Mutations in a nanobody directed at a Pocillopora BTB domain-containing protein

The target surface covered by the starting binder consists of an acidic loop, a helix bearing aromatic and basic side chains, and a following loop that presents a tryptophan. The target is a BTB domain-containing protein from the coral Pocillopora, possibly one domain of it, and the binder is a 124-residue nanobody. All structures and binding effects described here come from computation, and none is an experimental observation.

Target sequence: MMLSPRKTEEEEGKEDLTNNQLDFSQPWHFSDVVLKVEEERFHVHRSILSMWSPTFSKMFTSGFREKTAEEVPLPGKIASQIREMLLAIYPTSAKEIDDENYSFLLDLAREYMIEKLTEKCEDFLIHKLRWPRQQHSSQCLDLLVTAQSYNLERLQEECIKNAGNLSRQELNSHSKRHEILLPNYRKLVDGIMERMENKLMELQRHSSGFGLY

Starting nanobody: QVQLVESGGGLVQAGGSLRLSCAASRRISDLYTMAWFRQAPGKEREFVAKISWYRGRKTYGDSVKGRFTISRDNAEYLVYLQMDSLKPEDTAVYYCAASEKFFSSTSEEKFDYWGQGTQVTVSS

Numbering is sequential along each chain and follows no antibody scheme. Mutations are always in the binder. Each mutant is built on, and compared with, the baseline, meaning the best design up to that point.

The double mutant I28E/E100I is predicted to be beneficial. Neither binder position has a steady contact beforehand. Afterwards, E28 in CDR1 grazes target R133 and Q134, and I100 in CDR3 grazes target K128. The binder shifts, and its R57 stops packing against target E96. An acid near R133 and one fewer near the acidic loop may both help, but their effects cannot be separated. Both mutations enter the baseline.

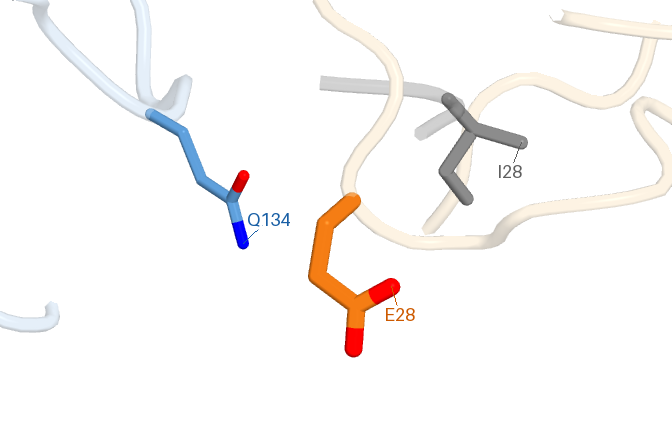
I28E near target Q134, with the old binder laid onto the new pose, the old side chain in gray, the new one in orange and target residues in blue. Each close-up shows one of several predicted models, with close polar atoms joined by dashes; a bond that most other predictions lack is treated as absent in the text.

I51R, in CDR2, is predicted to be neutral. The isoleucine has no stable contact, and the arginine only brushes target E10 as the pose shifts. The opposite charges form no salt bridge, and I51 is kept.

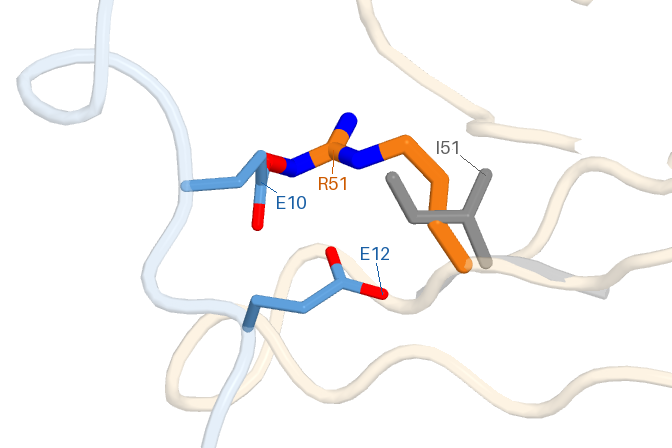
I51R with target E10 and E12.

W53Y and K58A together, both in CDR2, score above the baseline. W53 lies against target P5, R6, H127 and W131, whereas Y53 packs only against W131 and makes a backbone hydrogen bond to H127. K58 contacts target E12 and pairs its backbone with D16, while A58 rests on G13 and pairs with both K14 and D16. The pose moves, bringing binder R19 into a salt bridge with target E10, I51 against G13, and G56 into backbone pairing with K14. The smaller side chains may let CDR2 lie closer to this N-terminal stretch, though neither mutation can be credited alone. Both are carried forward.

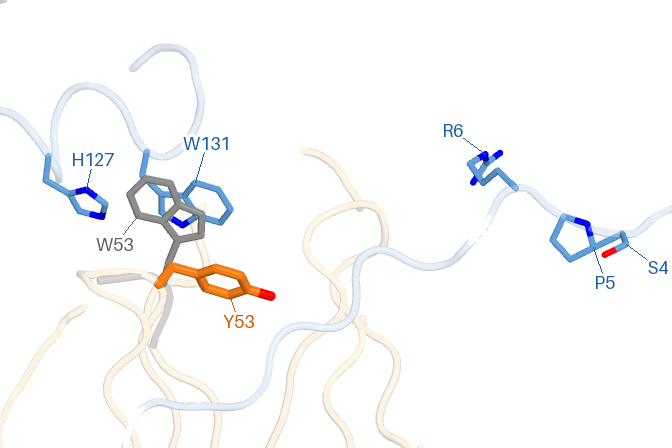
W53Y with target S4, P5, R6, H127 and W131.

F102P, in CDR3, is predicted to be strongly deleterious. F102 packs against target E96, I97, D98 and F124, and its backbone hydrogen-bonds to D99. The mutant cannot be placed reliably on the target. Proline lacks an amide hydrogen and restricts the main chain, so it probably disrupts the pairing with D99.

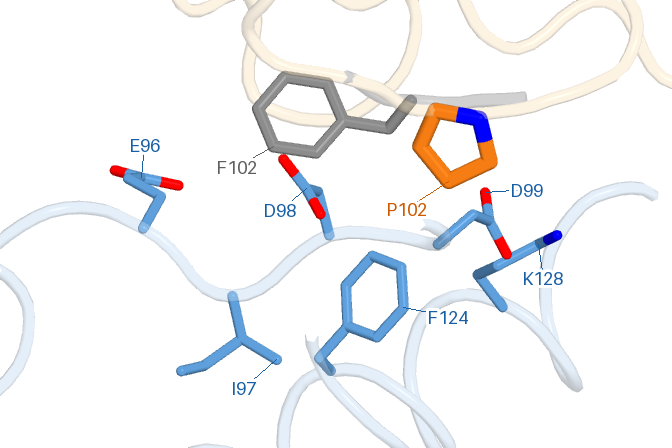
F102P laid onto the baseline pose, with target E96, I97, D98, D99, F124 and K128.

Combining D30I in CDR1 with S104D in CDR3 gives a mutant that scores far below the baseline. D30 rests on target P132, and S104 lightly touches K95 and D98, but no dependable pose emerges after mutation. An aspartate beside target D98 could be repelled, although either change may contribute.

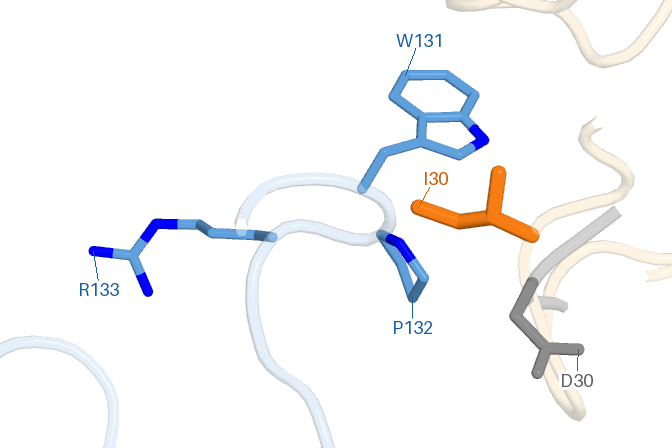
D30I laid onto the baseline pose, with target W131, P132 and R133.

D30I paired with G56S, in CDR2, is predicted to be deleterious. I30 contacts target P132 as the aspartate does. S56 keeps the backbone bond to target K14 and adds packing and a hydrogen bond with E11, while binder F102 loses contact with I97. These changes do not clearly explain the decline. Since D30I is compatible with a pose here, S104D is the likelier cause of the previous collapse. Neither pair is retained.

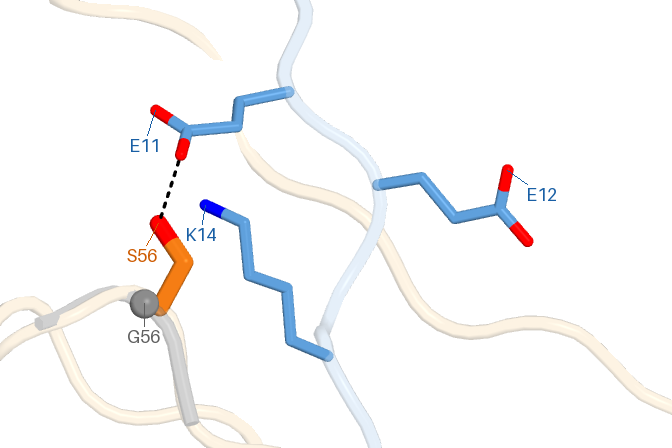
G56S with target E11, E12 and K14.

K101R, in CDR3, scores above the baseline. Both side chains pack against target D99, but arginine adds a salt bridge to target E100. Its longer reach and broad guanidinium group plausibly suit this acidic loop. R101 joins the baseline.

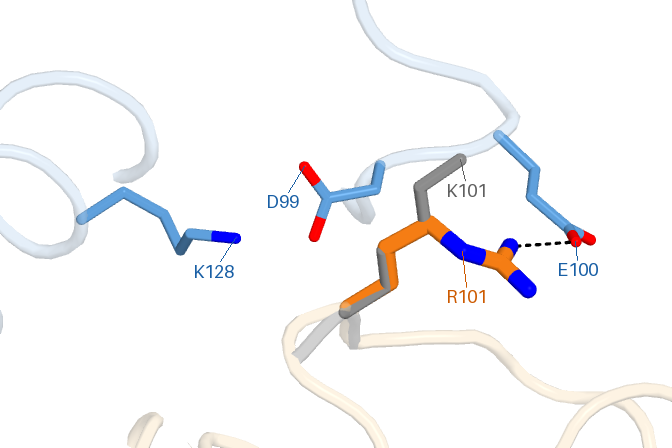
K101R with target D99, E100 and K128.

For F102Y, the predicted effect is neutral. Tyrosine preserves the packing against target D98 and F124 and the backbone bonds to D99, and adds contact with I97 and a hydrogen bond to E96. The additions bring no apparent gain, so F102 stays.

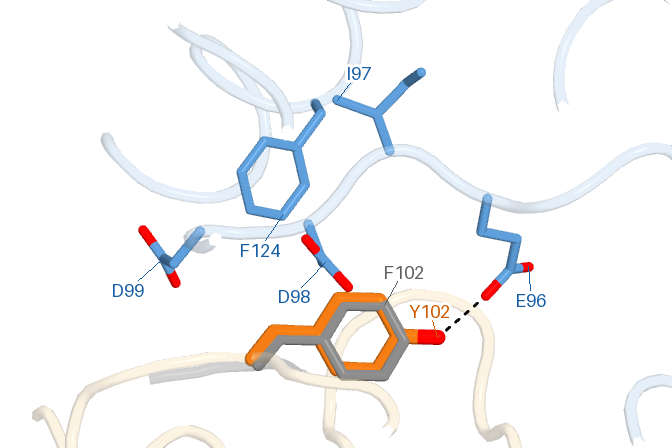
F102Y with target E96, I97, D98, D99 and F124.

A58G together with F102Y scores below the baseline. Y102 again bonds to target E96 and keeps the phenylalanine's contacts. G58 still pairs with target K14 but loses the packing on G13 and the backbone bond to D16, while binder Y60 gains contacts with G13 and E15, and K65 with E15. Because F102Y alone is neutral, the decline points to A58G. The alanine's methyl group and less flexible backbone may steady this edge of the interface.

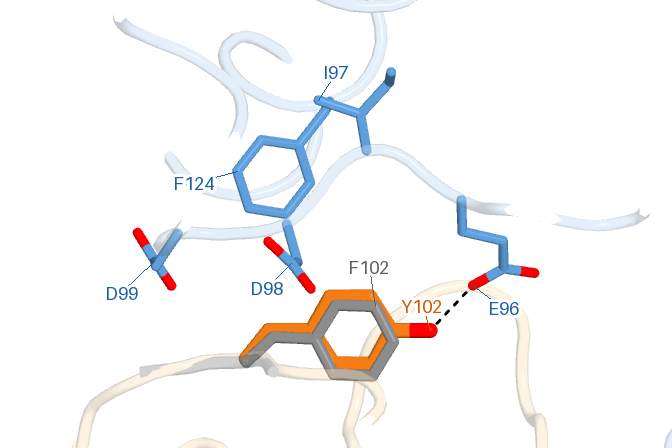
F102Y in the double mutant, with target E96, I97, D98, D99 and F124.

Y53L is predicted to be deleterious. Leucine packs against target W131 as tyrosine does, and binder Y60 gains contact with E15. The contacts offer no clear cause, though a flat ring may fit the tryptophan better than a branched chain.

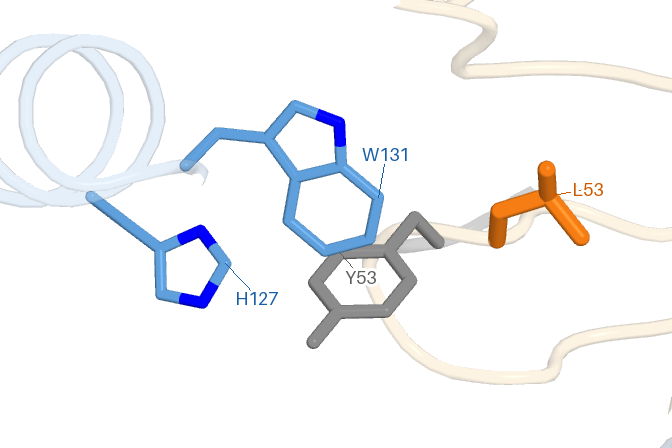
Y53L with target H127 and W131.

F102R scores far below the baseline. The phenylalanine's contacts with target D98, D99 and F124 give way to an uncertain pose. Despite the nearby acids, a long, charged side chain may be hard to accommodate against F124.

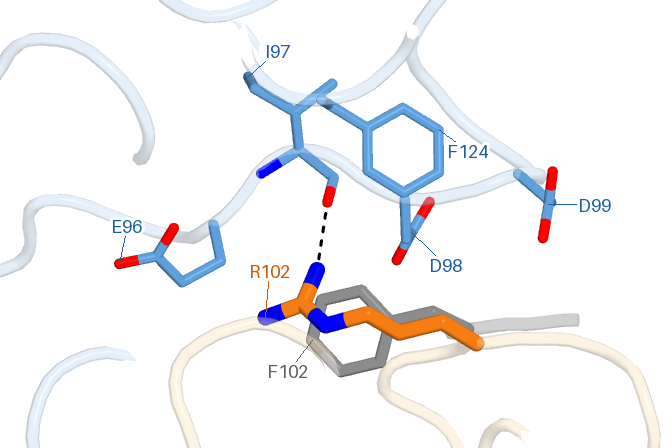
F102R laid onto the baseline pose, with target E96, I97, D98, D99 and F124.

With Y53R, the design scores below the baseline. Arginine also lies against target W131, so this contact alone is not enough. As with leucine, the missing aromatic ring is a possible explanation, and Y53 is kept.

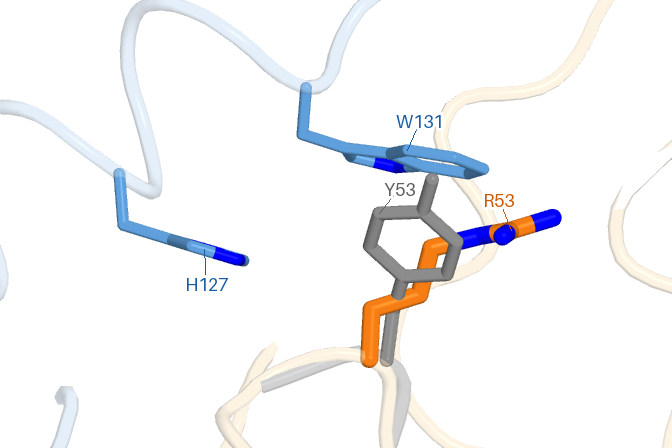
Y53R with target H127 and W131.

S29P, in CDR1, is predicted to be deleterious. Serine loosely contacts target W131, R133 and Q134, while proline grazes only Q134. These contacts are marginal, so a constraint on the loop's shape may matter more than their loss.

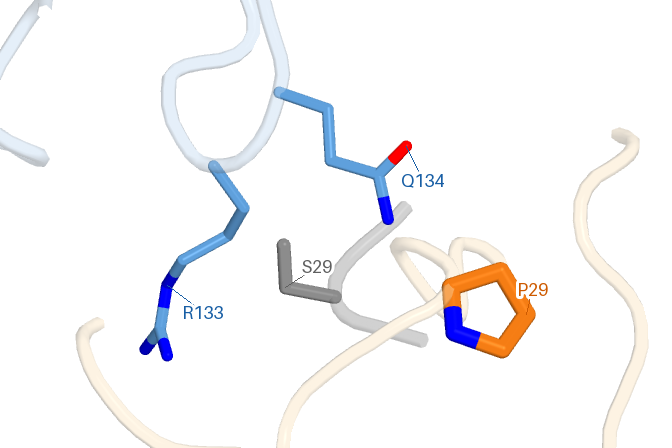
S29P with target R133 and Q134.

The pair R57Y/R101N, spanning CDR2 and CDR3, is predicted to be highly deleterious. In the baseline, R57 forms a salt bridge with target E96, and R101 packs against D99 and bridges to target E100. The mutant has no reliable placement. Removing two positive charges from the acidic loop's surroundings is a likely cause, but the share of each is unknown.

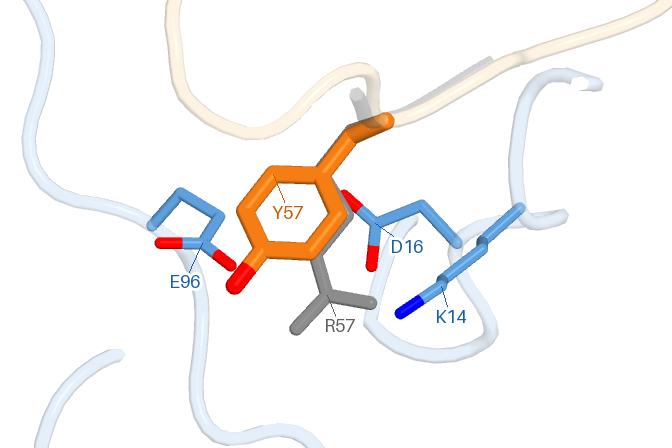
R57Y laid onto the baseline pose, with target K14, D16 and E96.

F102N scores level with the baseline. Asparagine keeps the packing against target D98 and F124 and the backbone bonds to D99, and binder Y32 gains contact with F124. A ring therefore seems dispensable here, provided the residue fits and preserves the backbone pairing. The baseline is unchanged.

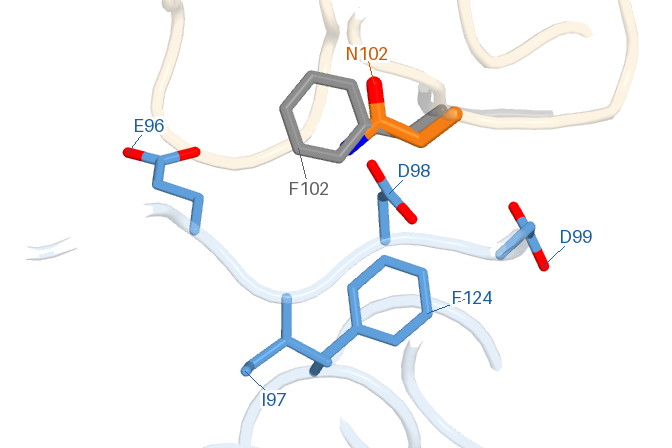
F102N with target E96, I97, D98, D99 and F124.

Y32E, in CDR1, is predicted to be neutral. Glutamate retains the tyrosine's hydrogen bond to target H127 but gives up its packing against H127, K128 and W131. Binder D30 and Y60 gain contacts with target P132 and E15, respectively, while S104 loses its backbone bond to D98. The changes may offset one another, and Y32 remains.

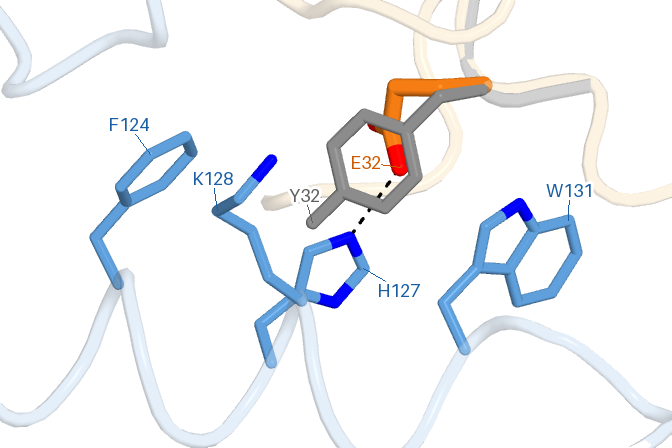
Y32E with target F124, H127, K128 and W131.

D30G scores above the baseline. Both residues only skim target W131 and P132, but framework Y77 regains a hydrogen bond to W131 seen in the starting design, and binder S104 loses its backbone bond to D98. Glycine may let CDR1 settle around the tryptophan, an indirect effect that the contacts do not establish. The mutation is adopted.

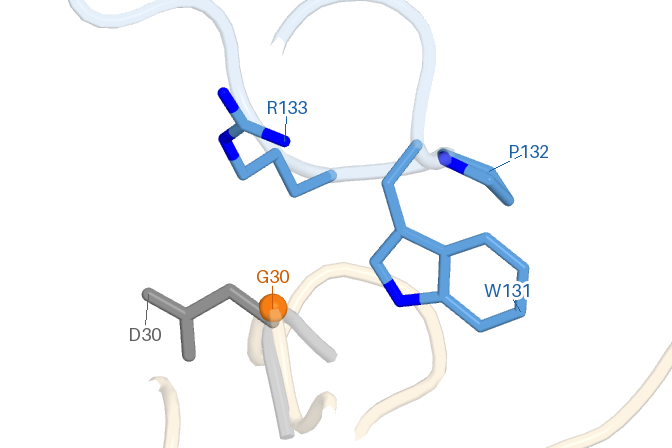
D30G with target W131, P132 and R133.

The best design overall carries I28E, D30G, W53Y, K58A, E100I and K101R. It scores far above the starting nanobody, and its interface is predicted with moderate confidence.

Final nanobody: QVQLVESGGGLVQAGGSLRLSCAASRRESGLYTMAWFRQAPGKEREFVAKISYYRGRATYGDSVKGRFTISRDNAEYLVYLQMDSLKPEDTAVYYCAASIRFFSSTSEEKFDYWGQGTQVTVSS

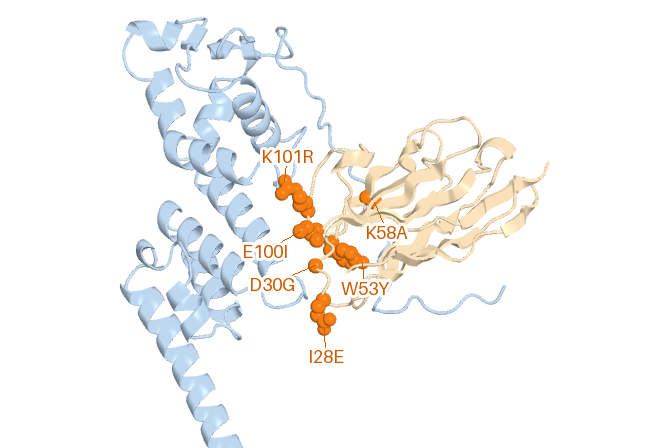
The final complex, with the target in pale blue, the binder in pale orange and side chains that differ from the start as orange spheres.

The predictions favor a binder that engages three parts of this target. At the acidic loop, binder R55 and R57 bridge to E96, and K110 to target E100. Arginine is preferred to lysine at position 101, although its salt bridge is absent from the final model. Position 102 needs to pair its backbone with D99 and fit against F124, which phenylalanine, tyrosine and asparagine all do. Around target H127 and W131, binder Y32, Y53, Y54 and Y77 supply packing and hydrogen bonds, with tyrosine preferred to leucine or arginine at 53 and glycine to aspartate at 30. Along target E9 to E15, binder G56, A58, I70, R72 and N74 provide backbone pairing, while R19, K65 and R72 form salt bridges, and alanine appears better than glycine at 58. The predictions argue against proline at 29 or 102, arginine at 102 and removal of both R57 and R101, and, less certainly, against an acid at 104.